Substitutions in a minibinder against argininosuccinate synthase

The target is argininosuccinate synthase from Syntrophus.

Target sequence: MTKKKYRAVALYSGGVDSTVAPLLALEDLGLQREEMLLLYVDLGGFVNRKSRAEQRAKVLGLDFTALDGRADFARNFLSEAIRMNGSYWGYPLITPLSRAYIVEAAAAYLTFEGGETRYLINGCTRYQNTRYRIEKHCTLHPHFVAVTPFKYRNLTRQDKIEILQHYGMTPGKSAGIAEDENLWGRALEGGPLNDLEDVEAKGVFHVTQDFRSSSLEPDRITLRFDEGLPVAINGTSMPLHELIEHCALTGAKHGVGRIVVFEDTIPELGYKERGVYESPASAILYSAHQFLEDAVFTLSERKLKRQMDQQWAEIVYRGGWFDADRRELSGLARSFQTKLSGDVTLEVFLGHVRIMNAVVPNCGILGPQAIAGHD

Starting binder: SKEELIKRVDELKDEMYDKVSKGQAASAEQERDLMKQIVLYNHDLDKLDEMSEEELREFIKEAEKVLS

Computed backbone of the complex, before any changes:
């Protein structure tokens, strides 16, 4: 491969913020257009923006590449989330799980030899956690600097729209709520969501059905697990990212996976935000995985594993994917998972996931019939 | 031959995938370097037949370096 030497990579979706941010960064950093690459990282989700992003990159006169990261994201990150029942106080870590991969993917298109500064351009507005995680992961590379133009520039959304319109682009709709999505779900953030007058936030969900009007035909799925990971669905083996997509679509159809929580975004200061998420795949997969753990683990193992899961989730939430303790917890979790195998059949219906039956070879002792005297 | 080089690239890709997915990277730095090489492999996946022998050898050299 002949790789063009770029000084900057911009995370690019073709949206308003991701289009304006690279243009501002060219000016702010004194870069020529040839020195910047627009990178679309496909981590899945319900909407694919690759075609829009590519077309708009051509209009901007900037180099563009798309990376299909779905298989890598699932294999290396979501697999651990499944094994660790990854949940930060109810939040299944949709965007925290992705940031290490996205930064490493961007770095792969840059050359850091010679000590020259290289830039990661992002269109983050004011969300501290998303920006902090990108910044933290960039610091793991010498001379790699996260650049967030909207941190320093006061542009209204109308200002950004006028810039897009100068290039003949029609902006997408926004309700003042930032959204991000990948294979694991959809995360919603924004000031209007913090209004406790409307806790349910029903009007912002659009990938999951309202369970009150969802399908009246239940879906039944059988997940085969091997070493704590699902490897087949309804008798068909498939790559993990495809299996997750199947679970996501099934759950969304039935209104499964709507999450409204308080998120402790800066716990040292007591700061909270409303966490509003759609994660139908994690709802299905965590239900099945936790059932298997409960069937297989002794009580002592269950207690220890739960503590490990909580610590792992906190480290991931803080952007610590490459921290030594996260890596050690993941290794220990793999040891726990070697005996986790079996088939779990679930019913997905009216906003709920229910375990219907299972075959669990390493299940603990059952059997009122096998334990005479106890009956 | 070019066919042999492509076969070697695929073998190295499988080794890199295994090392990351099984948690066998010796350090966080090796884990990051492996992830970057996997990204580069995925970028070129549909283009292996179009790559020159020199380009294939450079990819092999970098992958072997990261794995060592």
């Amino acid at each position: 491969m002949t790789k063009k030497k770029y000084r900057a990579v911009a995370l690019y979706s073709g949206g308003v913020d991701s289009t304006v941010a690279p243009l501002l960064a060219l000016e702010d950093l004194g870069l020529q257009r040839e020195e910047m690459l627009l990178l679309y990282v496909d981590l899945g989700g319900f909407v694919n923006r690759k075609s829009r992003a590519e077309q708009r990159a051509k209009v901007l006169g900037l180099d563009f590449t798309a990376l299909d990261g779905r298989a890598d994201f699932a294999r290396n990150f979501l697999s651990e989330a499944i094994r660790m029942n990854g949940s930060y106080w109810g939040y299944p870590l949709i965007t925290p799980l992705s940031r290490a991969y996205i930064v490493e993917a961007a770095a792969a298109y840059l050359t850091f030899e010679g000590g020259e500064t290289r830039y990661l351009i992002n269109g983050c507005t004011r969300y501290q956690n998303t920006r902090y995680r990108i910044e933290k992961h960039c610091t793991l590379h010498p001379h790699f600097v996260a650049v967030t133009p909207f941190k320093y520039r006061n542009l209204t959304r109308q200002d950004k729209i006028e810039i897009l319109q100068h290039y003949g682009m029609t902006p997408g709709k926004s309700a003042g709520i930032a959204e991000d999505e990948n294979l694991w779900g959809r995360a919603l953030e924004g000031g209007p969501l913090n209004d406790l007058e409307d806790v349910e936030a029903k009007g912002v969900f659009h990938v999951t059905q309202d369970f009150r009007s969802s399908s009246l035909e239940p879906d039944r799925i059988t997940l085969r697990f091997d070493e704590g990971l699902p490897v087949a669905i309804n008798g068909t083996s498939m790559p993990l990212h495809e299996l997750i997509e199947h679970c996501a679509l099934t759950g969304a159809k039935h209104g499964v996976g709507r999450i409204v929580v308080f998120e402790d975004t800066i716990p040292e200061l007591g700061y909270k935000e409303r966490g509003v998420y759609e994660s139908p795949a994690s709802a299905i997969l965590y239900s099945a995985h936790q059932f298997l753990e409960d069937a297989v683990f002794t009580l002592s193992e269950r207690k220890l594993k739960r503590q490990m899961d909580q610590q792992w989730a906190e480290i991931v939430y803080r952007g610590g994917w490459f921290d030594a303790d996260r890596r050690e917890l993941s290794g220990l979790a793999r040891s726990f998972q070697t005996k986790l195998s079996g088939d779990v059949t679930l019913e997905v219906f009216l906003g709920h996931v229910r375990i219907m039956n299972a075959v669990v070879p390493n299940c603990g002792i059952l059997g009122p019939q096998a334990i005479a005297g106890h009956d | 031959s070019k066919e042999e080089l492509i076969k070697r690239v695929d073998e190295l890709k499988d080794e890199m995938y295994d090392k990351v997915s099984k948690g066998q990277a010796a350090s966080a730095e090796q884990e990051r370097d492996l992830m970057k090489q996997i990204v580069l492999y995925n970028h070129d996946l549909d283009k292996l037949d179009e790559m020159s022998e020199e380009e294939l050898r450079e990819f092999i050299k970098e992958a072997e370096k990261v794995l060592s």

All structures and binding outcomes here are computed predictions, not measurements.

Trial 1 checks Arg32Leu + Val39Met in silico, and the pair looks like a large downgrade from the starting binder. Both sites are in helix 2, where Arg32 lies against target Glu104, Leu140 and Phe322, and Val39 sits among target Leu67, Tyr101, Ala105, Ala108 and Tyr109. The variant cannot be placed reliably on the target. Leucine removes a charge near Glu104 and methionine may overfill the pocket, so either could be responsible.

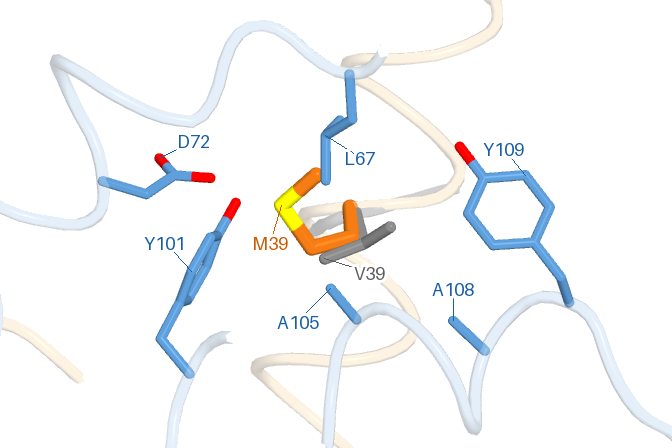
Val39Met, with the variant laid onto the earlier design's pose, near target Leu67, Tyr101, Ala105 and Tyr109 (old side chain gray, new orange, target residues blue). Here and below, any dashes link polar atoms that lie close in one sampled model; the discussion ignores those that don't recur across predictions.

In trial 2, Glu29Gln + Met51Lys gives a predicted loss in affinity. Position 29, in helix 2, has no lasting target contact as either residue. Loop residue Met51 grazes target Met1, and lysine gives this up. So small a contact change does not readily explain the loss, and the starting binder is retained.

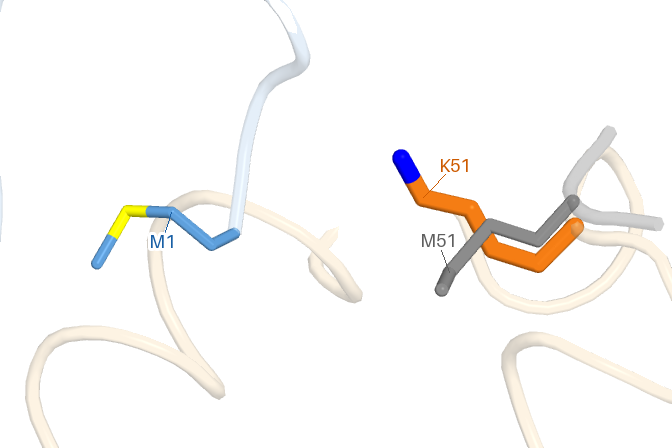
Met51Lys shown with target Met1.

If the binder takes on Tyr17Met + Phe59Tyr, in trial 3, its engagement with the target will likely be enhanced. In helix 1, Tyr17 hydrogen-bonds to target Asp72 and rests against target Arg75, while methionine keeps only the Arg75 contact. Position 59, in helix 3, has no steady hold on the target before or after. The contacts do not explain the gain, but the hydrogen bond appears dispensable. Both substitutions are carried forward.

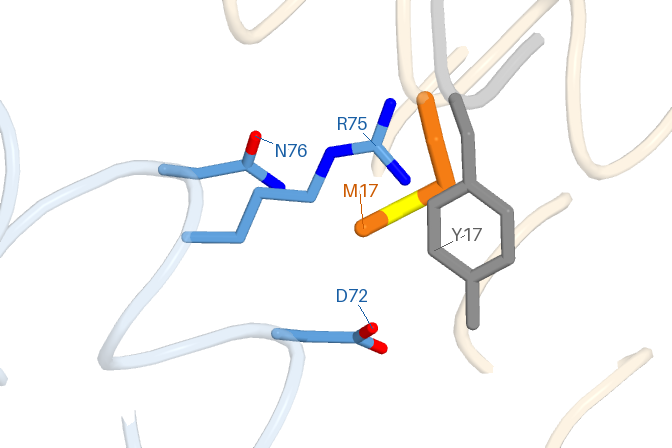
Tyr17Met beside target Asp72, Arg75 and Asn76.

For trial 4, calculations indicate that Ala28Leu strongly disfavors complex formation compared with the best design so far. Ala28, at the start of helix 2, fits against target Phe322 and Arg327. With leucine, the complex has no dependable predicted arrangement, probably because the space is too tight for that side chain.

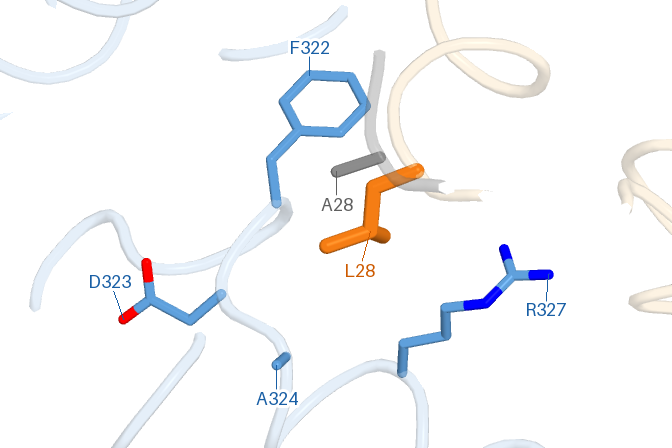
Ala28Leu beside target Phe322, Asp323, Ala324 and Arg327.

Bearing Met35Leu + Lys36Val in helix 2, the trial 5 binder is predicted to bind with about unchanged strength. Leu35 keeps methionine's contacts with target Phe77, Glu104 and Phe322, as suits a similar hydrophobic residue. Lys36 reaches target Glu104, Ala107, Ala108 and His141, whereas the shorter valine reaches only Ala108. Binder Asp44 also loses touch with target Met1. These lost contacts seem to cost little, but the pair is not kept.

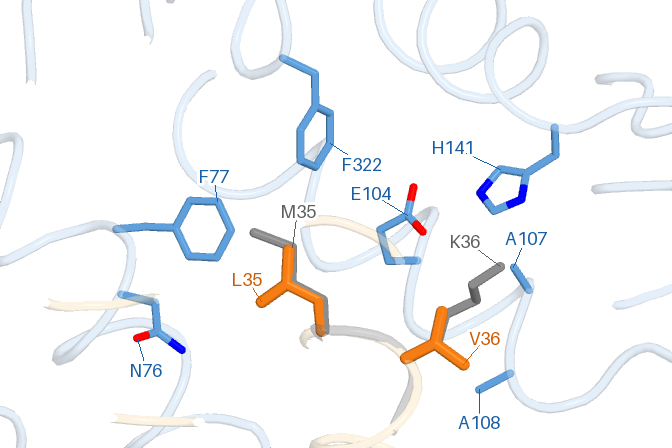
Met35Leu + Lys36Val with target Phe77, Glu104, Ala108, His141 and Phe322.

In trial 6, Met17Glu + His43Leu is computed to be affinity-neutral and is not adopted. Glu17 forms a salt bridge with target Arg75 but brings its negative charge close to target Asp72, and binder Asp18 loses its own bridge to Arg75. In helix 2, His43 touches target Met1 and hydrogen-bonds to target Tyr109, whereas leucine makes nonpolar contact with target Leu67 and Tyr109. The gains and losses may cancel.

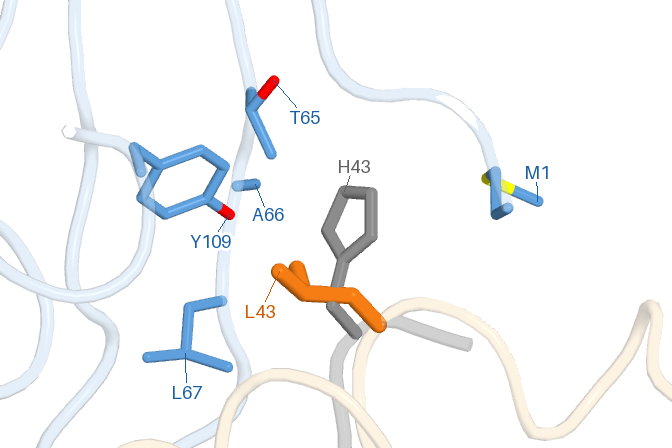
His43Leu with target Met1, Thr65, Leu67 and Tyr109.

Checked in silico in trial 7, Lys36Arg looks like an upgrade. Arginine keeps lysine's contacts with target Glu104, Ala107, Ala108 and His141 and adds a salt bridge to Glu104. Its longer reach and broad charged group probably pair better with that carboxylate. Binder Ser21 also gains a backbone hydrogen bond with target Asn76. This variant becomes the best design so far.

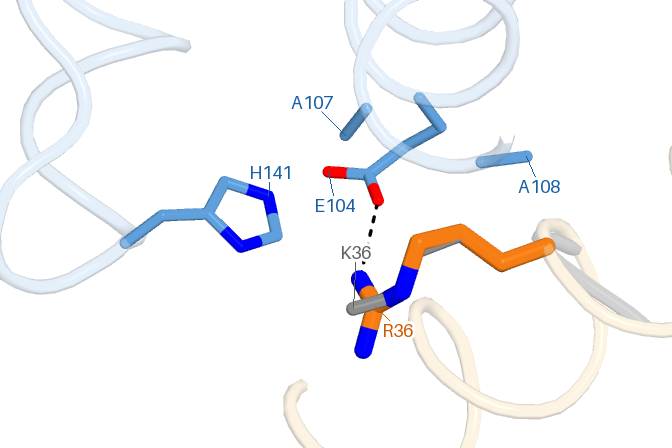
Lys36Arg with target Glu104, Ala107, Ala108 and His141.

In trial 8, Arg32Trp + Val39Ile gives a large predicted loss in affinity. Arg32's contacts around target Glu104 and Val39's fit near target Tyr101 and Ala105 give way to a complex too uncertain to interpret. As in trial 1, position 32 loses its charge while position 39 grows, so the two effects cannot be separated.

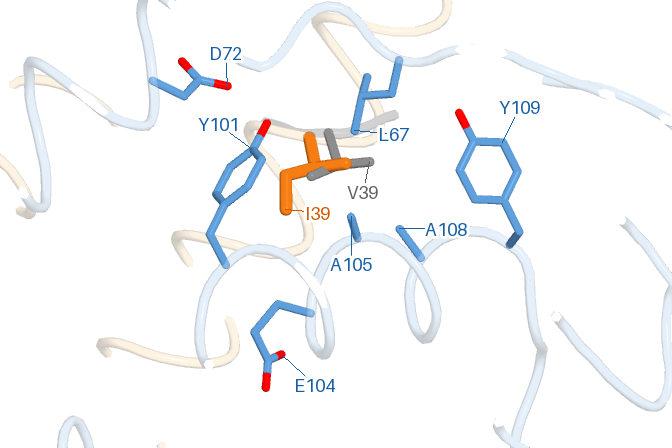
Val39Ile among target Leu67, Tyr101, Ala105, Ala108 and Tyr109.

With Ser27Ile + Ile38Val, in trial 9, engagement with the target will likely be severely impaired. Ser27, in the loop before helix 2, makes a backbone hydrogen bond with target Arg327, which isoleucine merely brushes. Position 38, in helix 2, only skims target Asp72 as either residue. A bulky branched residue may distort the loop, although a shorter side chain at 38 could also loosen the binder's own packing.

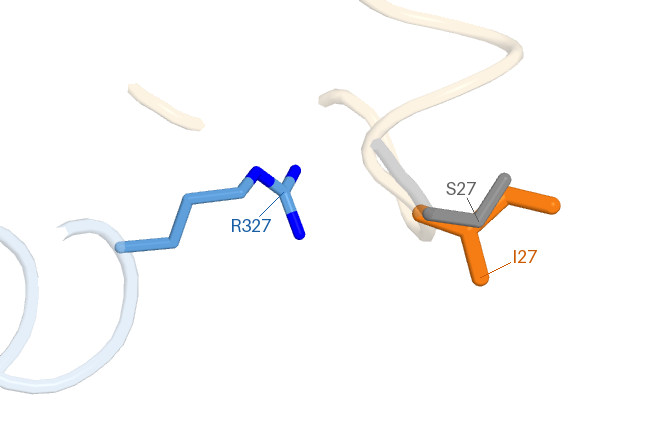
Ser27Ile beside target Arg327.

Calculations for trial 10 indicate that Asp44Ser + Met51Val is roughly neutral toward complex formation. In helix 2, Asp44 leans against target Met1, and serine instead hydrogen-bonds to that residue's backbone. Valine at 51 grazes Met1 much as methionine does. The target's chain end is probably too flexible to reward such changes, and neither is kept.

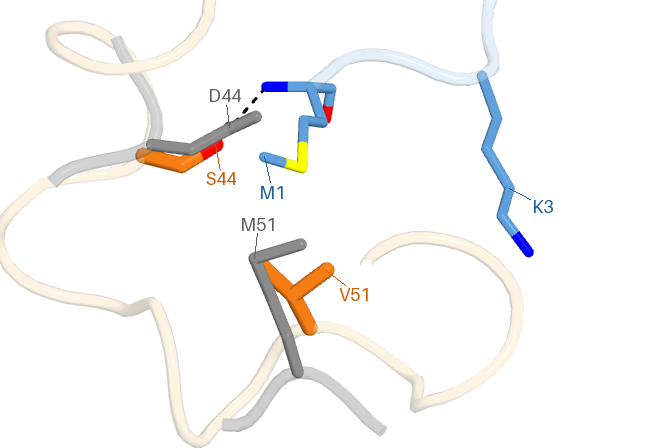
Asp44Ser + Met51Val near target Met1 and Lys3.

Bearing Arg36Asn + Leu40Ile, the trial 11 binder is expected to bind much less strongly. Asn36 touches only target Ala108, giving up the Glu104 salt bridge and the Ala107 and His141 contacts. In helix 2, Leu40 lies on Ala108, but isoleucine meets target Met1 instead. Binder His43 gains contact with Met1 as binder Tyr59 loses it, and the Ser21 bond to target Asn76 disappears. Valine at 36 is tolerated with equally few contacts in trial 5, so asparagine's polarity or the change at 40 may add to the damage.

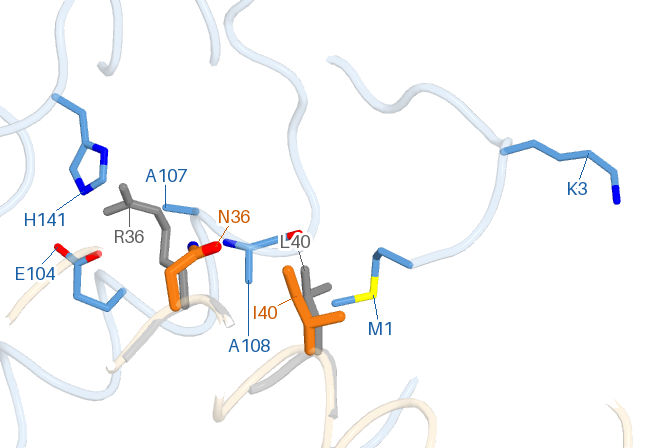
Arg36Asn + Leu40Ile with target Met1, Glu104, Ala108 and His141.

In trial 12, Ala28Val + Asn42Leu is predicted to be affinity-neutral and is set aside. Val28 retains the contacts with target Phe322 and Arg327, so the site seems to admit valine though not leucine. In helix 2, Leu42 trades asparagine's hydrogen bond to target Asp72 for glancing contacts with target Leu67, Asp68, Asp72 and Tyr101. Binder Arg32 gains a salt bridge to target Glu104 and hydrogen bonds to target His141 and the Leu140 backbone. This may offset the loss of bonds from binder Ala25 to target Arg327 and from binder Glu31 to target Trp321 and Arg326.

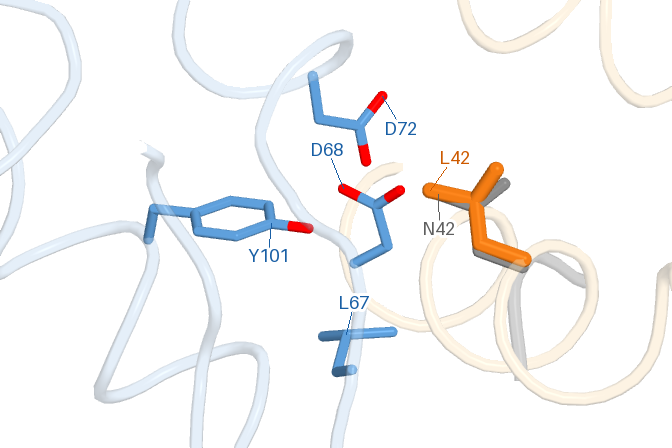
Asn42Leu with target Leu67, Asp68, Asp72 and Tyr101.

Trial 13 checks Lys13Ala + Lys22Arg in silico, and the pair looks like an upgrade. Both lie in helix 1, where position 13 stays clear of the target as either residue. Lys22 only brushes target Arg334, whereas Arg22 makes a backbone hydrogen bond with it. That bond may help, as may alanine's preference for helices, but neither substitution is tested alone. Both enter the best design so far.

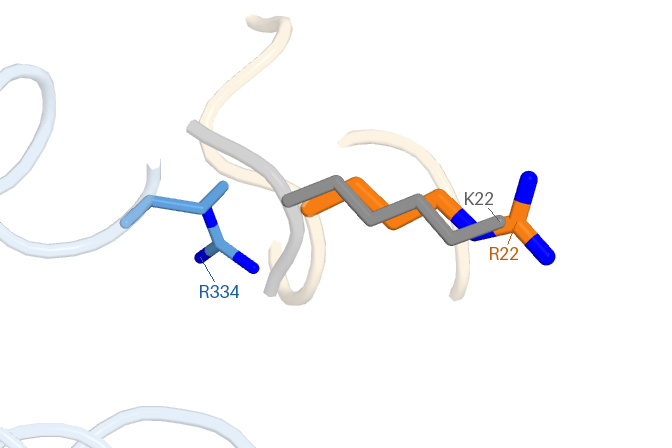
Lys22Arg beside target Arg334.

In trial 14, Lys47Asn + Met51Val gives no appreciable change in predicted affinity. Loop position 47 has no persistent target contact before or after, and Val51 grazes target Met1 where methionine now makes no regular contact. This loop appears peripheral to the interface, and the pair is dropped.

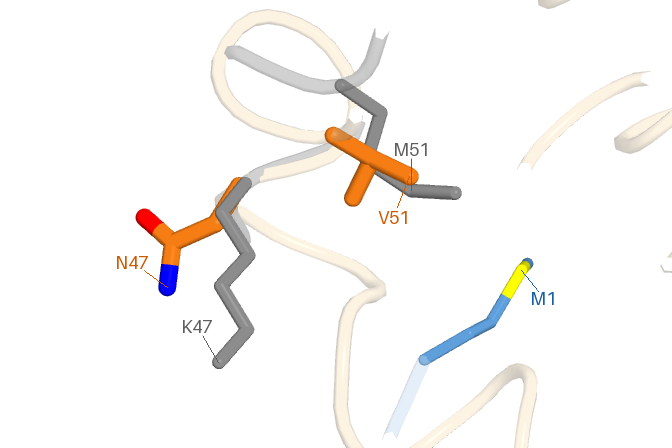
Lys47Asn + Met51Val shown with target Met1.

If the binder takes on Glu29Gln alone, in trial 15, its engagement will likely be preserved. Neither side chain engages the target, although binder Arg36 picks up contact with target His141. The substitution is not kept. The result points to Met51Lys as the likelier cause of the loss in trial 2, though the surrounding design has since changed.

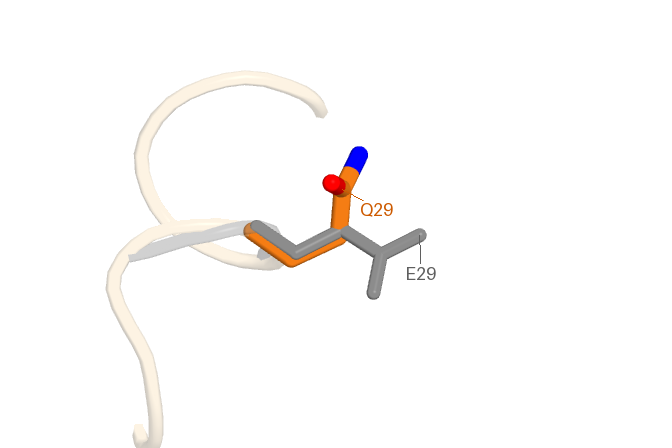
Glu29Gln, with no target residue close enough to be drawn.

Calculations for trial 16 indicate that Asp14Glu is about neutral toward complex formation. This helix 1 position forms no stable target contact with either acidic residue, so lengthening it has little apparent effect, and Asp14 stays.

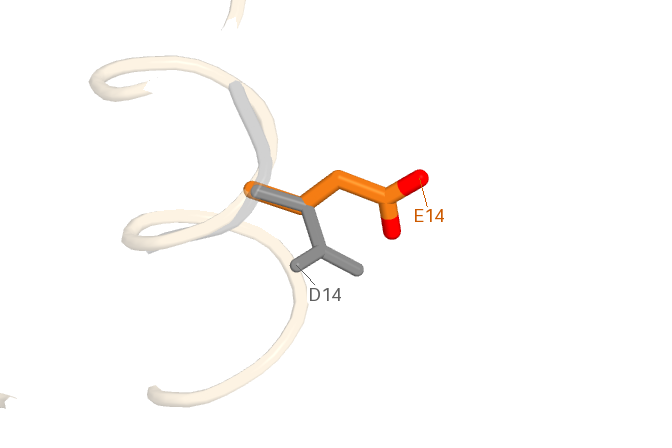
Asp14Glu, with no target residue near enough to be drawn.

The best design overall comes from trial 13 and carries Lys13Ala + Tyr17Met + Lys22Arg + Lys36Arg + Phe59Tyr. Its interface is modelled with confidence, and it is predicted to bind far better than the starting binder.

Final binder: SKEELIKRVDELADEMMDKVSRGQAASAEQERDLMRQIVLYNHDLDKLDEMSEEELREYIKEAEKVLS

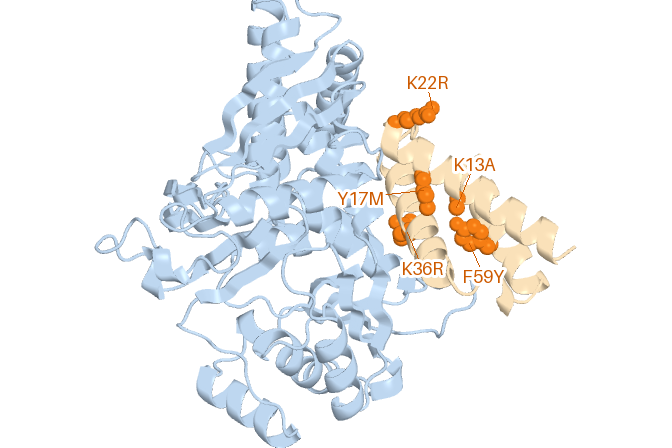
The whole final complex, with the target pale blue, the binder pale orange and the side chains that differ from the start as orange spheres.

The predictions favor an interface carried mainly by binder helix 2. They prefer arginine at 36, paired with target Glu104, and a small residue at 28, against target Phe322 and Arg327. Position 35 suits a hydrophobic side chain, methionine or leucine, against target Phe77 and Phe322. Arg32, Val39 and Leu40 are best retained, although each is changed only alongside another residue. Around this core, the favored design holds target Arg327 with a salt bridge from Glu31 and backbone hydrogen bonds from Ala25 and Ser27, while binder Ser21 and Arg22 make backbone bonds with target Arg334.

Binder positions 14, 17, 29, 42, 43, 44 and 47 appear more tolerant. The predictions argue against leucine at 28, uncharged residues at 32 combined with larger ones at 39, Ser27Ile + Ile38Val, Arg36Asn + Leu40Ile and, less certainly, lysine at 51.